A minibinder for Clostridium acetobutylicum CA_C3711

We start with a 94-residue minibinder that lays its third strand alongside a strand of its target, the uncharacterized Clostridium acetobutylicum protein CA_C3711, and rests its first helix against a target helix. Every structure and every effect on binding here is computed, not measured.

The target: MSERIDISIELNGQQLDFCIPTEITMGRFTELMHQVLKGGVMPQNWTLKLKDKNIKVDDTDLIKELPIGSGDVFCILPTQERQENLNENI

The starting binder: PPPRRRVDVYVALNGVGLGLEGDPEPEPADEPVDEAESDPAVRAAHLAAASAMIRLLLSLGRPVRIVLYDEPLSAARRRAIARAMARVLRELLQ

Backbone model:
Amino acid sequence: MSERIDISIELNGQQLDFCIPTEITMGRFTELMHQVLKGGVMPQNWTLKLKDKNIKVDDTDLIKELPIGSGDVFCILPTQERQENLNENI
Amino acid sequence: PPPRRRVDVYVALNGVGLGLEGDPEPEPADEPVDEAESDPAVRAAHLAAASAMIRLLLSLGRPVRIVLYDEPLSAARRRAIARAMARVLRELLQ
Repeated sequence: MSERIDISIELNGQQLDFCIPTEITMGRFTELMHQVLKGGVMPQNWTLKLKDKNIKVDDTDLIKELPIGSGDVFCILPTQERQENLNENI
Repeated sequence: PPPRRRVDVYVALNGVGLGLEGDPEPEPADEPVDEAESDPAVRAAHLAAASAMIRLLLSLGRPVRIVLYDEPLSAARRRAIARAMARVLRELLQ
């Protein structure tokens, strides 16, 4: 059985809604986001931070095991220090 | 001004489609989930189409909901959401 949640991503002053399965890792979710938002909406290198919650997440964390539910909002933060030169192949 | 309905963008490992908030979603039949489409060029084309559609919708100020699947969809489901796409696009351009 696959449970899903509806969350939002805050990006450039807009909110973008996602309906995602909870039986994937945060790393898998960010990978899927990168694939569907490729080509302009996203910075090349970024992390997600929960808005108004001080929760540290790791790529290997399963979403269902995090205190995250429908209605939560994430912000996209560019990774300040690391710009991946290899990811600049356009 | 009429409210702008949210556009659902369905993105699976083996297909992409569109829907509008409030439209009935075609019910997946009790069909076997066929092979995941393994041709990387076809998958890349589907992802590029989804990405372009999302960018267009956002540039138009439309509310967008991206429905992500980490699994393939049945062929019947893929056909249903692809057929709906043309209807959705026509309604968006009005």

Residues are the binder's unless I assign them to the target. Along the paired strands, V64, I66 and L68 make backbone hydrogen bonds with target D17 and C19, while R65 forms a salt bridge with target D6. On the first helix, L47, S51, I54 and R55 meet the target stretch from Q35 to V41. In a loop, D70 pairs with target R28. This design is the current lead as we begin.

1. With I54->Y + Y69->Q, predicted affinity hardly moves. On the first helix, tyrosine trades isoleucine's contact with target L37 for one with target L16, and hydrogen bonds to the backbone of target D17. Position 69 only grazes target R4 either way. Perhaps the gains and losses cancel, and we keep the starting design.

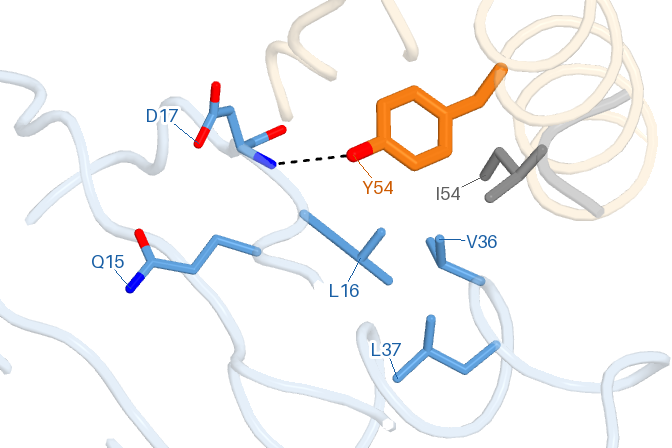
I54->Y near target L16, D17 and L37, with the old side chain in gray, the new in orange and target residues in blue. Each close-up shows one of several predicted models, with close polar atoms joined by dashes; the text follows the consensus of the predictions, so the two can differ.

2. Next, L47->Q + I54->F leaves the modelled interface about as good as before. Glutamine keeps leucine's contact with target Q35, and phenylalanine spans target L16 and L37. But L68 loses target F29 and V36, which may offset the ring's extra reach. Neither swap is kept.

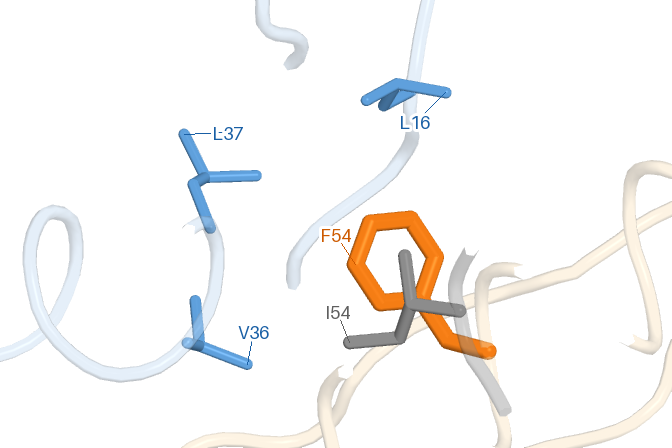
I54->F beside target L16, V36 and L37.

3. S51->R + I66->V + M85->Q brings a predicted gain and becomes the current lead. Serine hydrogen bonds to the backbone of target V36 and K38; the longer arginine lies against both, despite the lysine's like charge, and bonds to the backbone of target Q35. V66 preserves the strand pairing and the contact with target F18, while position 85, on the second helix, has no steady target partner. We cannot divide the credit from this variant.

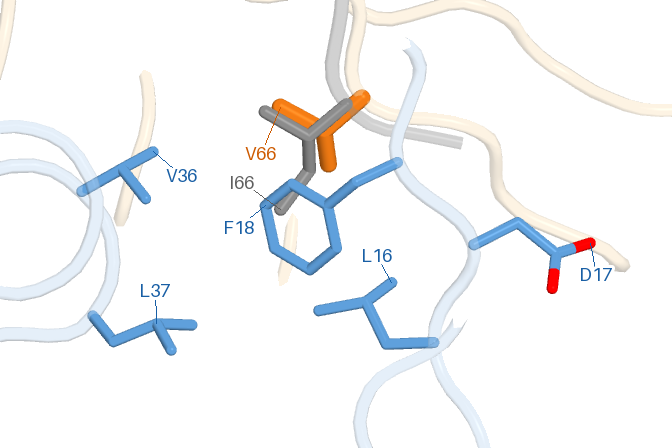
I66->V with target D17, F18 and V36.

4. Now take V11->F, which makes no real difference to predicted affinity. On the first strand, valine only brushes target V36, whereas the ring settles against target Q35 and V36. Meanwhile L47 loses target Q35, so the bulk may simply redistribute the packing. Valine stays.

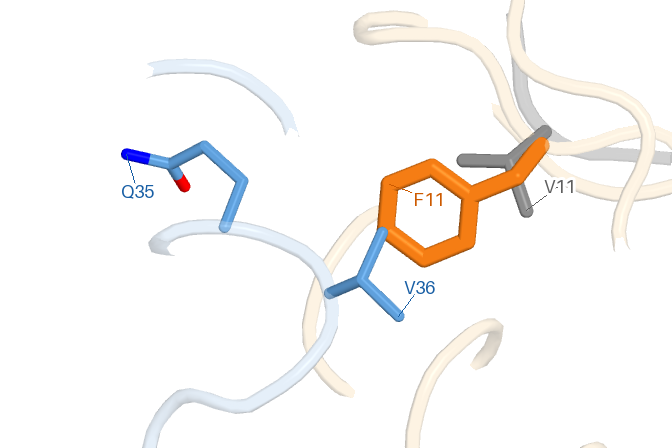
V11->F next to target Q35 and V36.

5. With R51->S + Y69->L, the modelled interface deteriorates. Serine recovers its bonds to the backbone of target V36 and K38 but gives up arginine's packing, and leucine at 69 retains little of tyrosine's contact with target R4. The backbone bond between V64 and target D17 also goes. Either swap could be responsible, and we drop both.

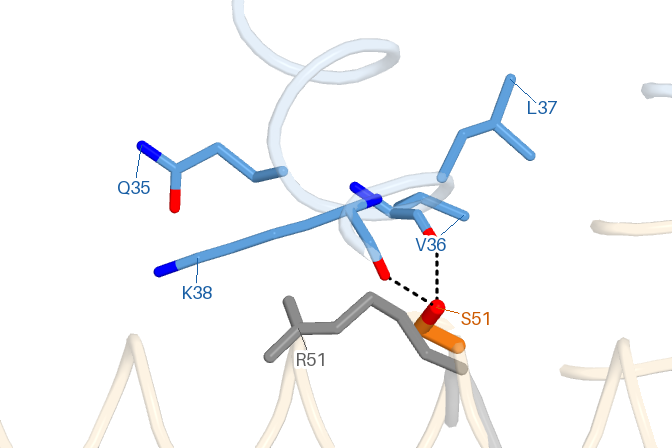
R51->S alongside target Q35 through K38.

6. For R51->Y alone, predicted affinity falls. The ring touches target V36, L37, G39 and G40, but the backbone bond to target Q35 disappears, as do R55's bonds to target K38 and G39. I infer that this end of the target helix suits a flexible hydrogen bond donor better than a rigid ring. We keep arginine.

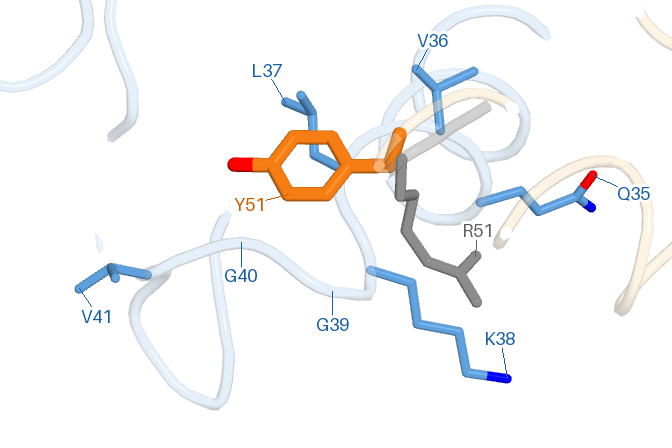
R51->Y with the target stretch from Q35 to V41.

7. R77->S gives a predicted loss and is set aside. Neither side chain at this second-helix position steadily touches the target. Elsewhere, L13 gains target L32 and V36, while R51 loses target V36 and R55 loses its bonds to the target backbone. Any effect appears indirect.

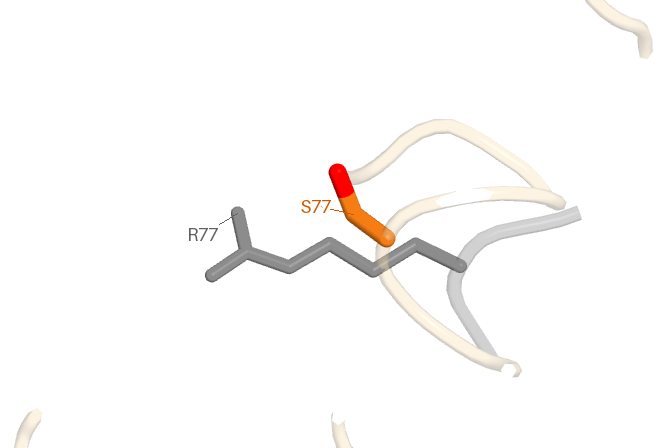
R77->S, with no target residue close enough to draw.

8. With L58->R + V64->F, predicted affinity rises slightly, and this is now the current lead. Where leucine skims target L16, arginine rests against it and hydrogen bonds to target Q14, plausibly using both its hydrocarbon stem and its polar tip. On the strand, phenylalanine gives up valine's close fit with target L16 and its backbone bond to target D17. The small gain belongs to the pair.

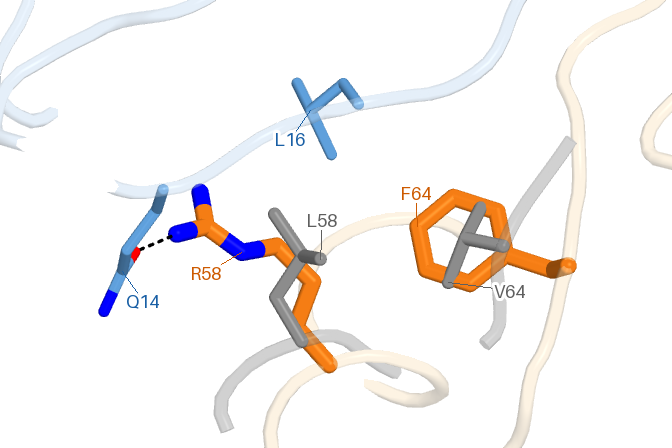
L58->R + V64->F near target Q14 and L16.

9. V66->Y + V67->W leaves predicted affinity level. The strand pairing holds, and the larger side chains reach further, tyrosine to target V36 and tryptophan to target R4. However, R51 loses its hold on target Q35, V36 and K38, possibly cancelling the benefit. The current lead stands.

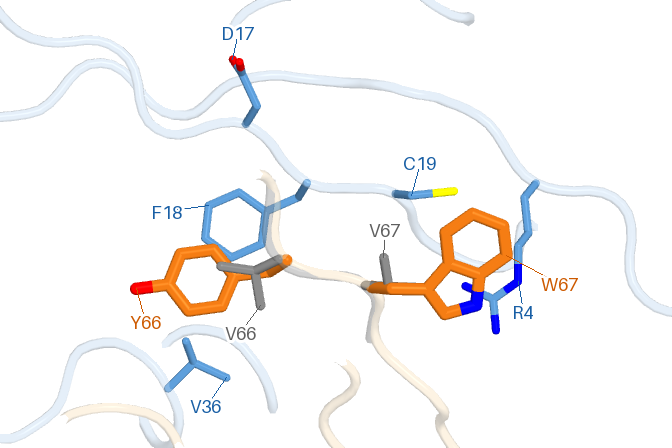
V66->Y + V67->W among target R4, F18, C19 and V36.

10. For H46->R + R51->S, the result is probably a predicted loss. Position 46, on the first helix, has no steady target contact before or after. Serine again replaces arginine's packing and its bond to target Q35 with backbone bonds to target V36 and K38. That fits a preference for arginine at 51 without isolating it, and neither swap goes forward.

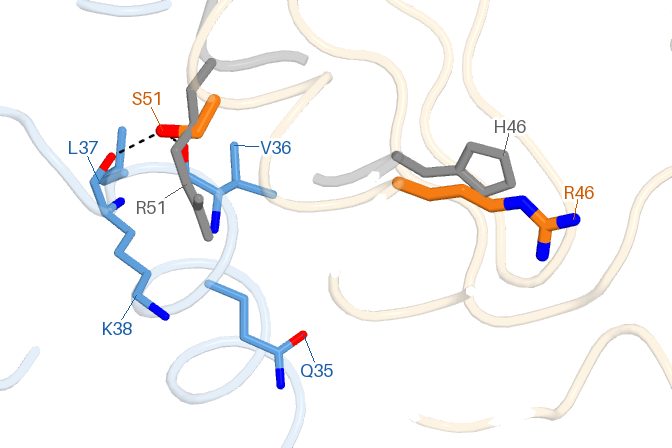
H46->R + R51->S with target Q35 through K38.

11. We return to R77->S, and the modelled interface improves, making this variant the current lead. Position 77 still has no steady target partner, and R6 loses its salt bridge with target D17, so the contacts do not explain the gain. The sequence differs from variant 7 only by R58 and F64, suggesting that the effect depends on background, or on variability in the prediction.

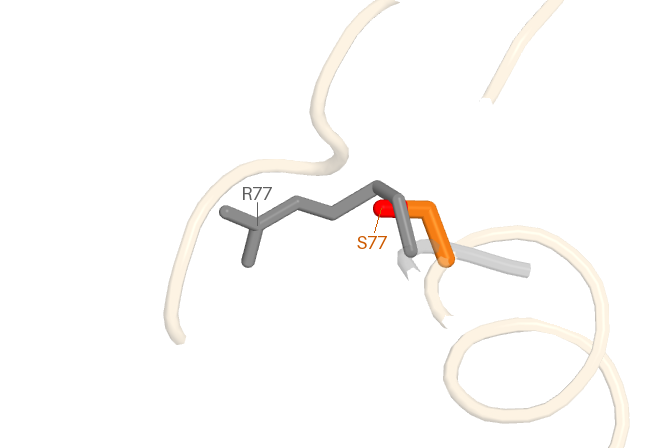
R77->S, with no target residue within drawing range.

12. V33->A produces a large predicted loss. Neither residue at this loop position steadily contacts the target, yet R43 loses its hydrogen bond to target Q35 and R51 comes away from target V36. Valine may help hold the binder's own shape, although the contacts cannot establish that. It stays.

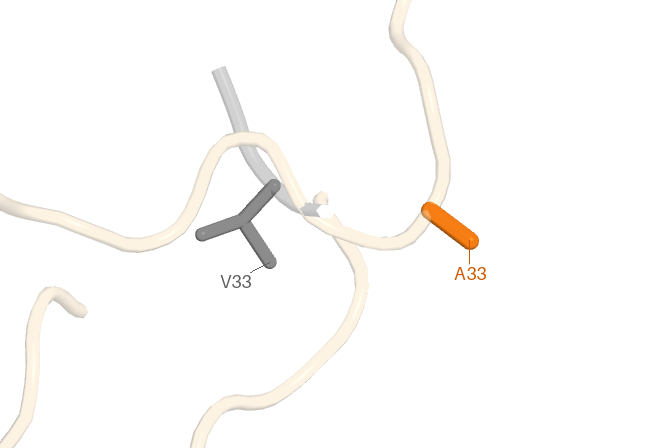
V33->A, with the old binder laid onto the new pose and no target residue near enough to draw.

13. With R43->H + R51->D + V66->L, predicted affinity falls. On the first helix, histidine removes a like-charge approach to target R28 but loses the hydrogen bond to target Q35. Aspartate keeps none of R51's contacts, perhaps because it is short and cannot donate a hydrogen bond to a backbone carbonyl. Leucine preserves valine's strand contacts, so I suspect the helix swaps. All three are discarded.

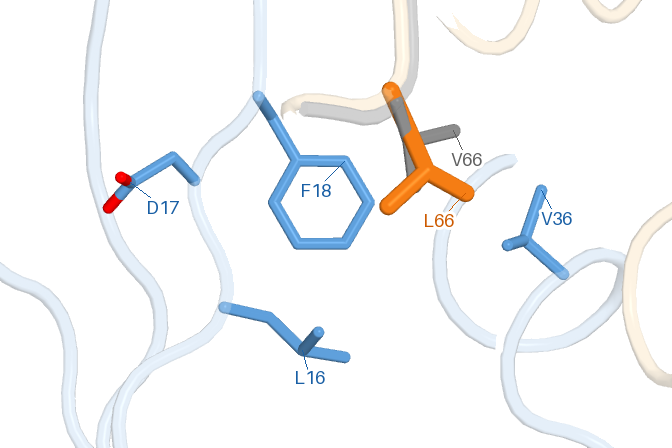
V66->L beside target D17, F18 and V36.

14. After R65->M, the modelled interface deteriorates sharply. Methionine still lies against target D17 and exchanges target C19 for target F18, but being uncharged, it cannot form the salt bridge with target D6. Since this swap comes alone, the lost charge pair is the likeliest explanation. Arginine remains.

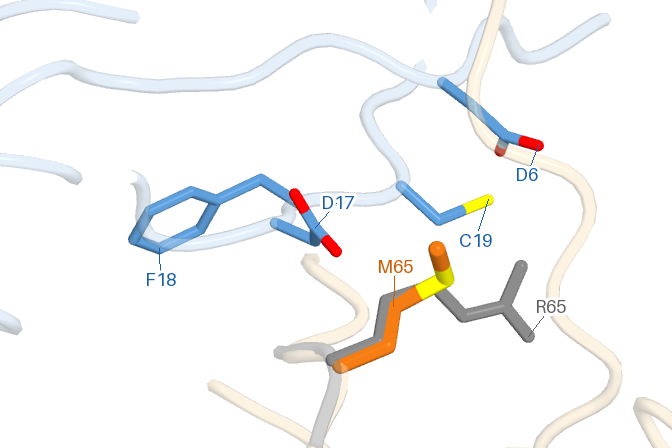
R65->M with target D6, D17, F18 and C19.

15. L47->S + V67->L + L68->Q sends predicted affinity steeply down. Positions 47 and 67 still touch target Q35 and C19, respectively. Glutamine at 68 keeps the backbone bonds but leaves target F18 for target L32 and M33. A polar amide among those hydrophobic side chains may be costly, though the three swaps are not separated. None is kept.

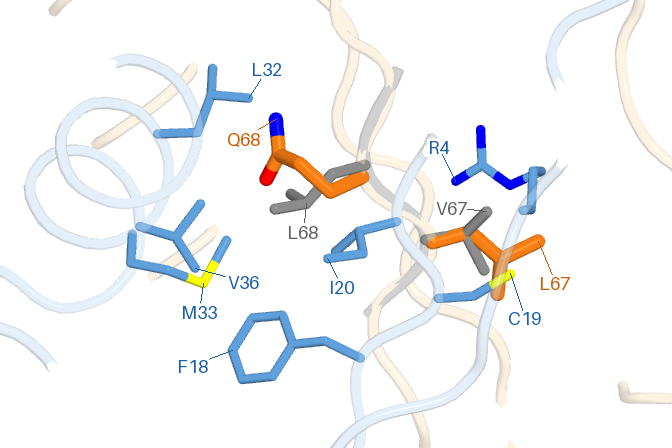
V67->L + L68->Q among target F18, C19, L32 and M33.

The best design overall is variant 11, carrying S51->R + L58->R + V64->F + I66->V + R77->S + M85->Q. It shows a large predicted gain over the start, and its interface is modelled with confidence.

Its sequence: PPPRRRVDVYVALNGVGLGLEGDPEPEPADEPVDEAESDPAVRAAHLAAARAMIRLLRSLGRPFRVVLYDEPLSAASRRAIARAQARVLRELLQ

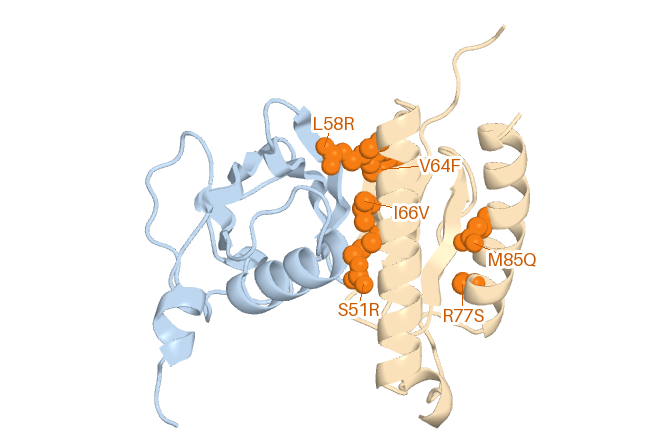
The final complex, with the target in pale blue, the binder in pale orange and side chains that differ from the start as orange spheres.

So what does this target want? The predictions favor a strand paired with target D17 and C19 through positions 66 and 68, with arginine at 65 reaching target D6. Valine suffices at 66, and leucine seems suited to 68 beside target F18. Just beyond, D70 pairs with target R28, though no variant tests it.

On the first helix, the predictions favor long hydrogen bond donors: arginine at 51 for the backbone of target Q35 and, less certainly, arginines at 43 and 58 for target Q35 and Q14. Extra aromatic bulk at 11, 54, 66 and 67 brings no predicted gain in the variants tried. Avoid removing the charge at 65, replacing arginine at 51 and, probably, making 68 polar. Away from the interface, keep valine at 33, and treat serine at 77 as favored only in this background.